Mutations at a nanobody interface with Cas2

The target is the CRISPR-associated endoribonuclease Cas2, a small protein of prokaryotic adaptive immunity. The site considered here comprises one face of a helix, the neighbouring strands, a connecting loop and the amino-terminal segment.

The target sequence is: MNLIEPINKVFYIAVYDITNPKKLPKVLKTFRKYMNWVQNSAFEGYLTAKQYQSLKEKLSAIINKEKDSIIFYYAEEQKHIGKKIIGTEKNEITQFF

The binder is a nanobody with the starting sequence: QVQLVESGGGLVQAGGSLRLSCAVSGRTFLFPSMGWFRQAPGKEREFVAGIDMIGGTTYVADSAKGRFTISRDNAKNSVYLQMDSLKPEDTALYYCAASRIIVIRGSLRESEIDYWGQGTQVTVSS

Modelled complex:
Amino acid sequence: MNLIEPINKVFYIAVYDITNPKKLPKVLKTFRKYMNWVQNSAFEGYLTAKQYQSLKEKLSAIINKEKDSIIFYYAEEQKHIGKKIIGTEKNEITQFF
Amino acid sequence: QVQLVESGGGLVQAGGSLRLSCAVSGRTFLFPSMGWFRQAPGKEREFVAGIDMIGGTTYVADSAKGRFTISRDNAKNSVYLQMDSLKPEDTALYYCAASRIIVIRGSLRESEIDYWGQGTQVTVSS
């Protein structure tokens, strides 16, 4: 049917701006269960549709939708997103290659 | 060559119903966000309804809540807007919209839209 079903996972980049600093630790803990930390206010990783929906529901229960922002960018594969780093890469996994 | 093709607009009397359709052509993958905006003469284009094509969650603007329902058919790469209990103030050019992002806010802003349809006219007579 559609091409997304055969792949099972889609690559996401999530960025956020959480107004209430008291909520930030729970937002970060929730993100870390599903995605890889890239740098302050940014996560990335492959998610199934089920994982994506679960993450979105948990984040929606934590944030103030009137004041906070969470945006997901979506691509079929990580390689379809160009990435250029200026300065220090803060994702330690990449730094150990 | 992505194209969004709307259909289903027309003239209807107040209290009536219309169903708008939007099909995506030139792309085999789903956009994660799709929805409808409208523009009445002399007014800014405004969000009407949106749907998370992956998760199925829908969002409807306050002016249309309880009257309009957005739905999807991922097999046809299509979205639909069922408009019931139409009012003269619903008269507008209705645009299908697609985005490569998802925002938890639910509604989409014009700056977040990547592709627009040509629009289909809805006219509600009193």

Residues are numbered sequentially along each chain, not by an antibody scheme. Every structure and every effect on binding described here is predicted by computation, not measured. Each step mutates the best design so far, called the incumbent, and is compared with it.

The first step changes threonine in for phenylalanine 31 in the binder's CDR1 and takes glycine 55 to aspartate in CDR2. The old residues have no assignable contacts, since the starting design cannot be reliably placed on Cas2. The double mutant ranks far better and becomes the incumbent. Thr31 only grazes target Tyr74, whereas Asp55 lies against target Tyr52 and Gln53 and forms a salt bridge with Lys56. Charge pairing plausibly anchors CDR2, although neither mutation can be credited separately.

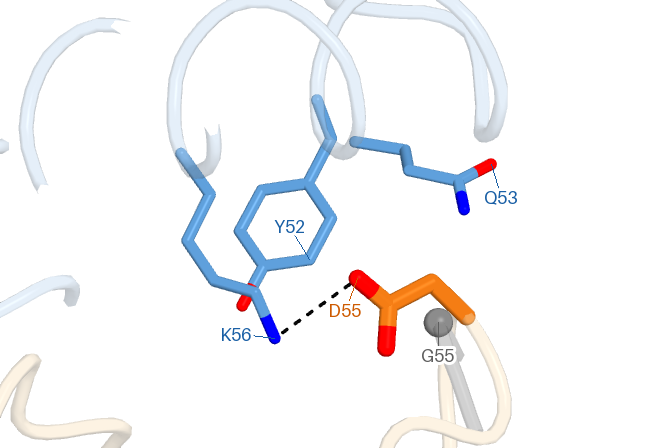
Glycine 55 to aspartate, with the old residue gray, the new one orange, and target Tyr52, Gln53 and Lys56 blue. Only one of the repeated predictions is pictured each time, with dashes for its possible hydrogen bonds; the discussion ignores those that don't recur across predictions.

In CDR3, isoleucine 102 to leucine alters a residue that touches target Tyr52 and Phe72 and shares a backbone hydrogen bond with the latter. The result is a predicted gain, and the mutation is kept. Leu102 retains that bond and the Tyr52 contact but stops packing against Phe72. Elsewhere, binder Asp55 leaves target Tyr52, while binder Arg105 gains packing and a hydrogen bond with target Ser69. The differently branched side chain may let CDR3 settle better along the strand.

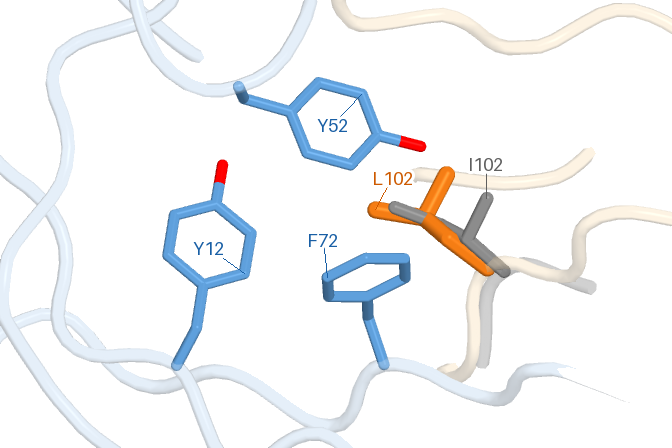
Isoleucine 102 to leucine, with target Tyr12, Tyr52 and Phe72.

Isoleucine 54 to glutamine changes a CDR2 residue nestled among target Ile4, Tyr12, Ala49, Tyr52 and Tyr74. This variant is far inferior by the score. Gln54 hydrogen bonds to Tyr12 and Tyr74 but gives up packing with Ile4, Tyr12 and Ala49, and binder Arg105 no longer rests on target Ser69. The new bonds probably fail to repay the burial of a polar amide in a largely hydrophobic pocket.

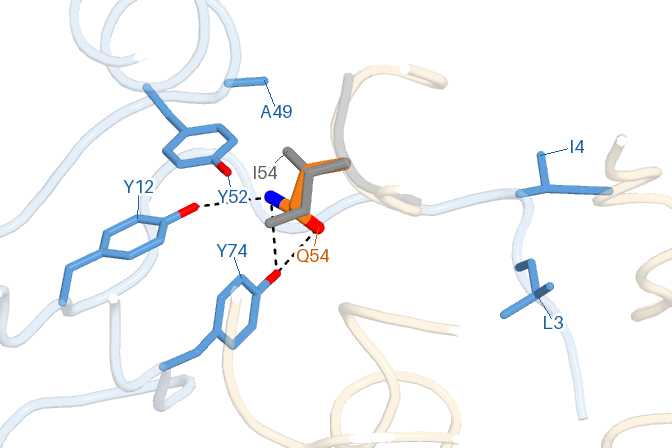
Isoleucine 54 to glutamine, among target Ile4, Tyr12, Ala49, Tyr52 and Tyr74.

Next comes isoleucine 104 to glutamine in CDR3. The isoleucine contacts target Lys56, Leu59, Ser60, Ile63, Lys65, Ile70 and Phe72, and its backbone hydrogen bonds to that of Ile70. A large predicted loss follows, leaving no dependable model of the complex. This cleft between helix and strand appears to need a nonpolar occupant.

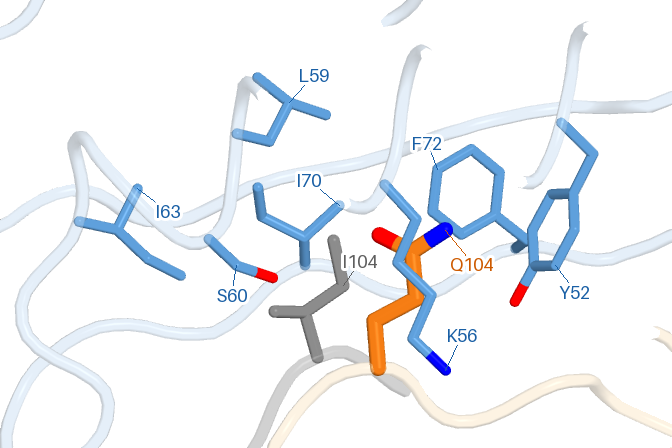
Isoleucine 104 to glutamine, overlaid on the incumbent's pose, with target Leu59, Ile63, Ile70 and Phe72.

Aspartate 52 to serine concerns a CDR2 residue that packs against and hydrogen bonds to target Tyr52, while forming a salt bridge with target Lys56. The mutant ranks far worse, and its placement becomes uncertain. Shorter and uncharged, serine presumably cannot replace a carboxylate that serves both partners.

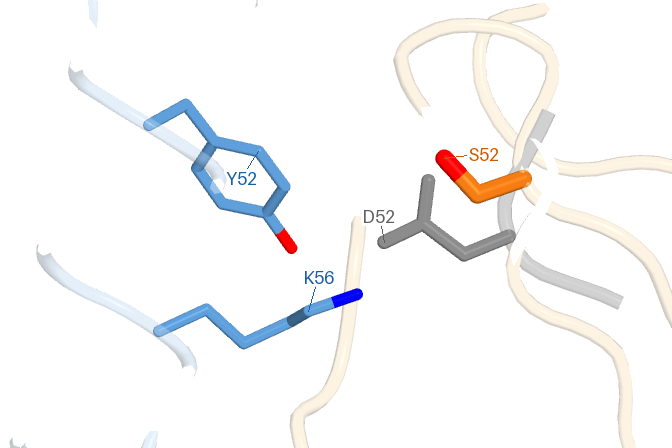
Aspartate 52 to serine, beside target Tyr52 and Lys56.

In CDR1, threonine 28 to tryptophan enlarges a residue that merely brushes target Met1 and Leu3. The design ranks worse. Trp28 lies against target Met1 and Asn2, and binder Met53 also reaches Met1, but binder Phe29 loses target Val10, Tyr74 and Ala75. The bulky ring seems to win its contacts by displacing its neighbour.

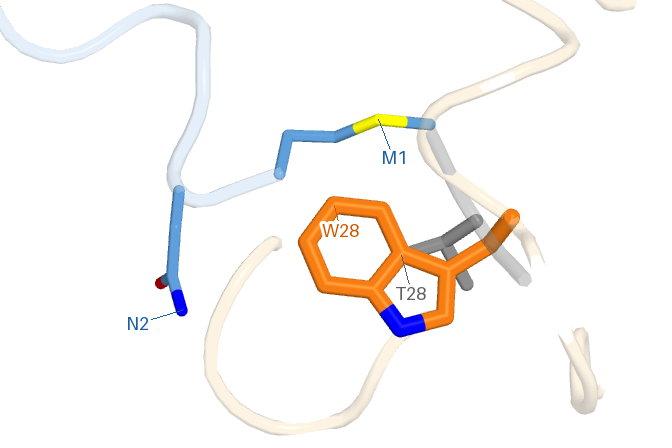
Threonine 28 to tryptophan, near target Met1 and Asn2.

Arginine 100 to aspartate reverses a CDR3 charge in only glancing contact with target Tyr74. The outcome is a predicted loss. Asp100 just skims target Phe72, Tyr73 and Tyr74. Binder Asp55 regains target Tyr52 and binder Tyr59 hydrogen bonds to target Lys56, but binder Phe29 leaves target Val10 and Ala75, and binder Arg105 loses its bond to target Ser69. The cost is therefore probably indirect, arising from shifted loops.

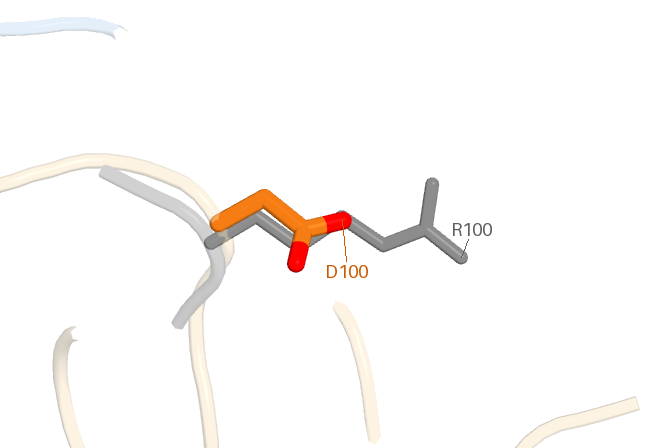
Arginine 100 to aspartate, with no target residue near enough to draw.

The following step, arginine 105 to tryptophan, replaces the CDR3 side chain that rests on and hydrogen bonds to target Ser69. By the score it is far inferior, and no trustworthy arrangement emerges. A rigid aromatic ring may suit this polar spot less well than a long, flexible, charged chain.

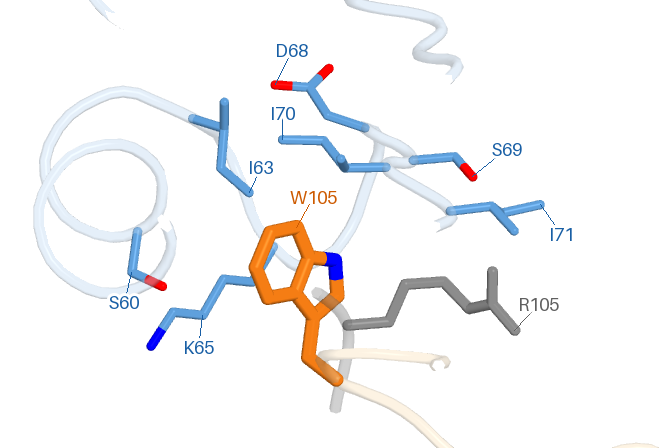
Arginine 105 to tryptophan, with target Lys65, Asp68, Ser69 and Ile71.

Aspartate 52 to proline is then combined with isoleucine 104 to phenylalanine. The aspartate engages target Tyr52 and Lys56, and the isoleucine fills the cleft lined by target Leu59, Ile63 and Phe72. The pair ranks far worse and cannot be docked with confidence. Loss of the carboxylate could suffice, though backbone strain from proline or crowding by phenylalanine may contribute.

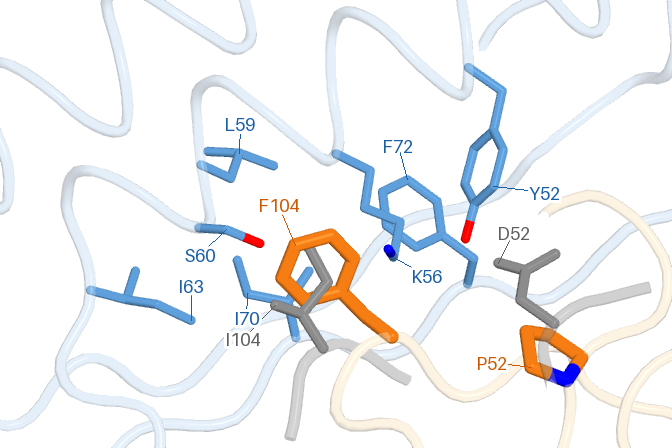
Aspartate 52 to proline and isoleucine 104 to phenylalanine, with target Tyr52, Lys56, Leu59 and Phe72.

Another step joins aspartate 55 to methionine with valine 103 to alanine. Binder Asp55 touches target Gln53 and pairs with Lys56, while Val103 in CDR3 lightly meets target Ile70 and Ile71. The predicted loss is large, and the binding geometry is unresolved. Removal of the salt bridge seems the likelier cause, but alanine could also weaken the extended conformation that valine favors.

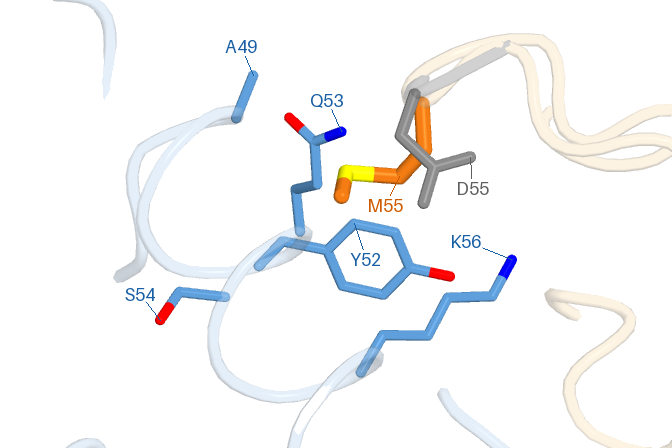
Aspartate 55 to methionine, overlaid on the incumbent's pose, with target Tyr52, Gln53 and Lys56.

Aspartate 52 to isoleucine and arginine 105 to asparagine change, respectively, the partner of target Tyr52 and Lys56 and the partner of target Ser69. Together they rank far worse, with no reliable placement. Isoleucine cannot form a salt bridge and asparagine has less reach than arginine, so either might be responsible.

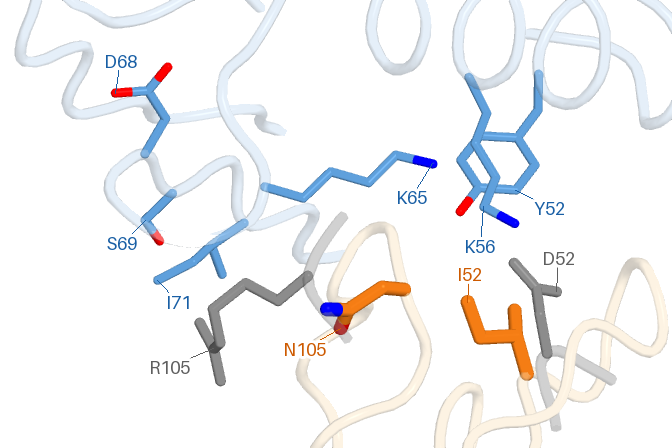
Aspartate 52 to isoleucine and arginine 105 to asparagine, with target Tyr52, Lys56 and Ser69.

Aspartate 52 to serine now accompanies isoleucine 104 to leucine, again altering the contacts with target Tyr52 and Lys56 and with the hydrophobic cleft. This design is far inferior by the score, and its orientation is uncertain. Because the serine alone gives a large loss, the step says little about whether leucine fits.

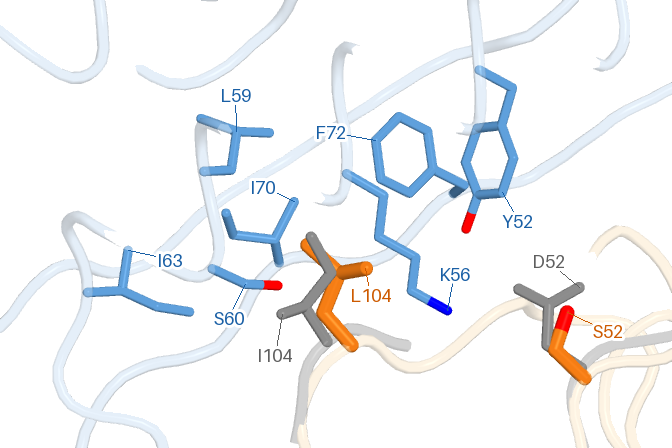
Aspartate 52 to serine and isoleucine 104 to leucine, with target Tyr52, Lys56, Ile63 and Ile70.

Proline 32 to methionine replaces a CDR1 residue lying against target Tyr74. It ranks worse. Met32 reaches further, touching target Tyr12, Tyr52 and Phe72 as well, yet binder Phe29 loses target Val10, Tyr74 and Ala75. Proline's rigidity may hold the loop in the shape that presents Phe29.

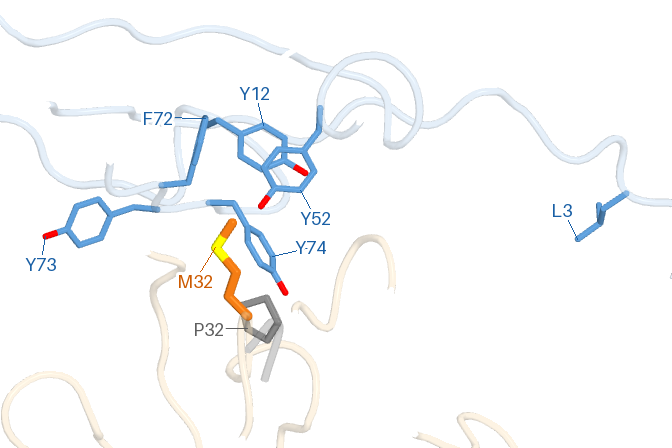
Proline 32 to methionine, among target Tyr12, Tyr52, Phe72 and Tyr74.

Isoleucine 54 to valine shortens the CDR2 side chain in the pocket of target Ile4, Tyr12, Ala49, Tyr52 and Tyr74. The ranking is essentially unchanged, so the incumbent keeps isoleucine. Val54 holds Ile4, Ala49 and Tyr52 but releases Tyr12 and Tyr74, and binder Arg105 stops packing against target Ser69, as it does with Gln54. The comparison suggests that nonpolar character matters more here than filling the whole pocket.

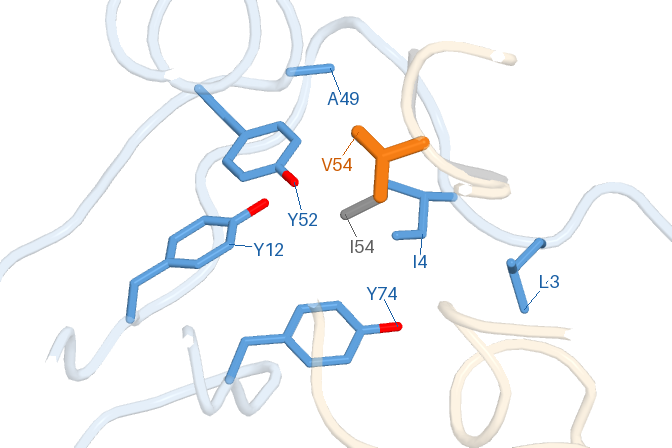
Isoleucine 54 to valine, among target Ile4, Tyr12, Ala49, Tyr52 and Tyr74.

Glycine 106 to serine adds a side chain at a CDR3 position with no persistent target contact. The predicted gain is large, and this design becomes the incumbent. Ser106 lies against target Lys65, their backbones share a hydrogen bond, and the serine also hydrogen bonds to target Glu66. Binder Val24 and Met53 meanwhile gain contact with target Met1. Serine probably steadies the loop while fastening it to the target.

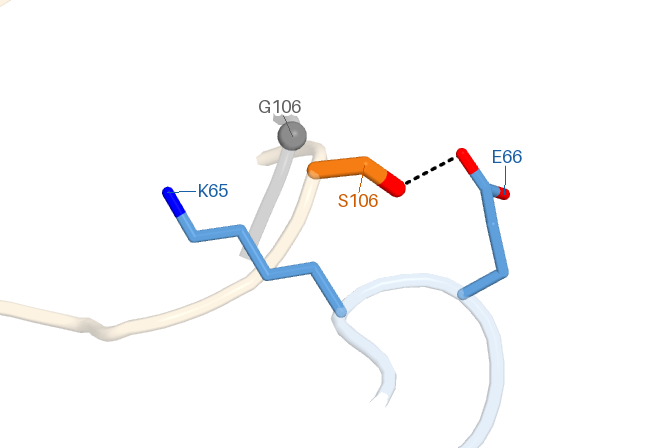
Glycine 106 to serine, beside target Lys65 and Glu66.

Aspartate 52 to leucine is paired with isoleucine 101 to glutamine. The aspartate bonds with target Tyr52 and Lys56, and the isoleucine, in CDR3, rests on target Ile71 and Tyr73. The variant ranks far worse and has no well-defined position on Cas2. A lost charge pair and lost nonpolar packing are both plausible causes, and they cannot be separated.

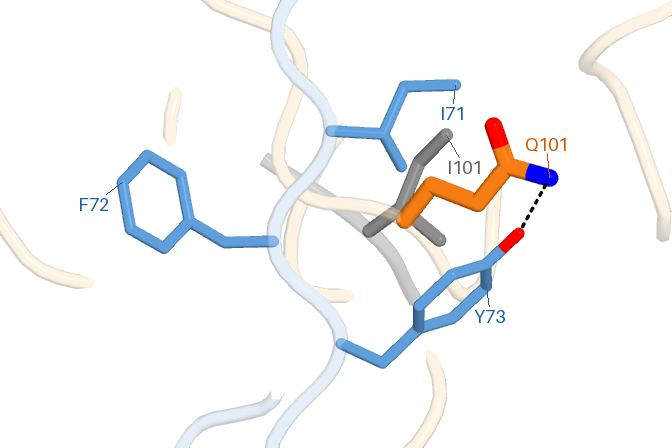
Isoleucine 101 to glutamine, with target Ile71, Phe72 and Tyr73.

The best design overall carries Thr31, Asp55, Leu102 and Ser106. It ranks far better than the start, and its interface is predicted with confidence.

Its sequence is: QVQLVESGGGLVQAGGSLRLSCAVSGRTFLTPSMGWFRQAPGKEREFVAGIDMIDGTTYVADSAKGRFTISRDNAKNSVYLQMDSLKPEDTALYYCAASRILVIRSSLRESEIDYWGQGTQVTVSS

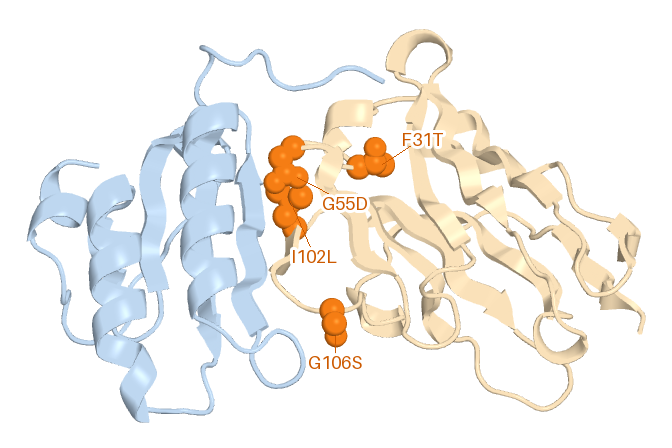
The final complex, with the target pale blue, the binder pale orange and the side chains that differ from the start as orange spheres.

Against this target, the predictions favor a CDR3 that runs along the Cas2 strand and adjoining loop, making backbone hydrogen bonds to target Phe72, Ile70 and Lys65. Within that binder loop they favor leucine at 102, nonpolar isoleucine at 104 in the cleft, arginine at 105 beside target Ser69, and a small polar serine at 106. In CDR2 they favor aspartates at 52 and 55 converging on target Lys56, with the firmer evidence for 52, and an aliphatic residue at 54, where isoleucine and valine serve about equally. In CDR1 they favor keeping Pro32 and leaving Phe29 seated on target Tyr74 and Ala75.

The predictions disfavor polar amides at binder positions 54 and 104, removal of the carboxylate at 52, aspartate at 100, and tryptophan at 28 or 105. They also discourage adding contacts at a neighbour's expense, since both larger side chains tried at 28 and 32 touch the target more closely, unseat binder Phe29 and rank worse.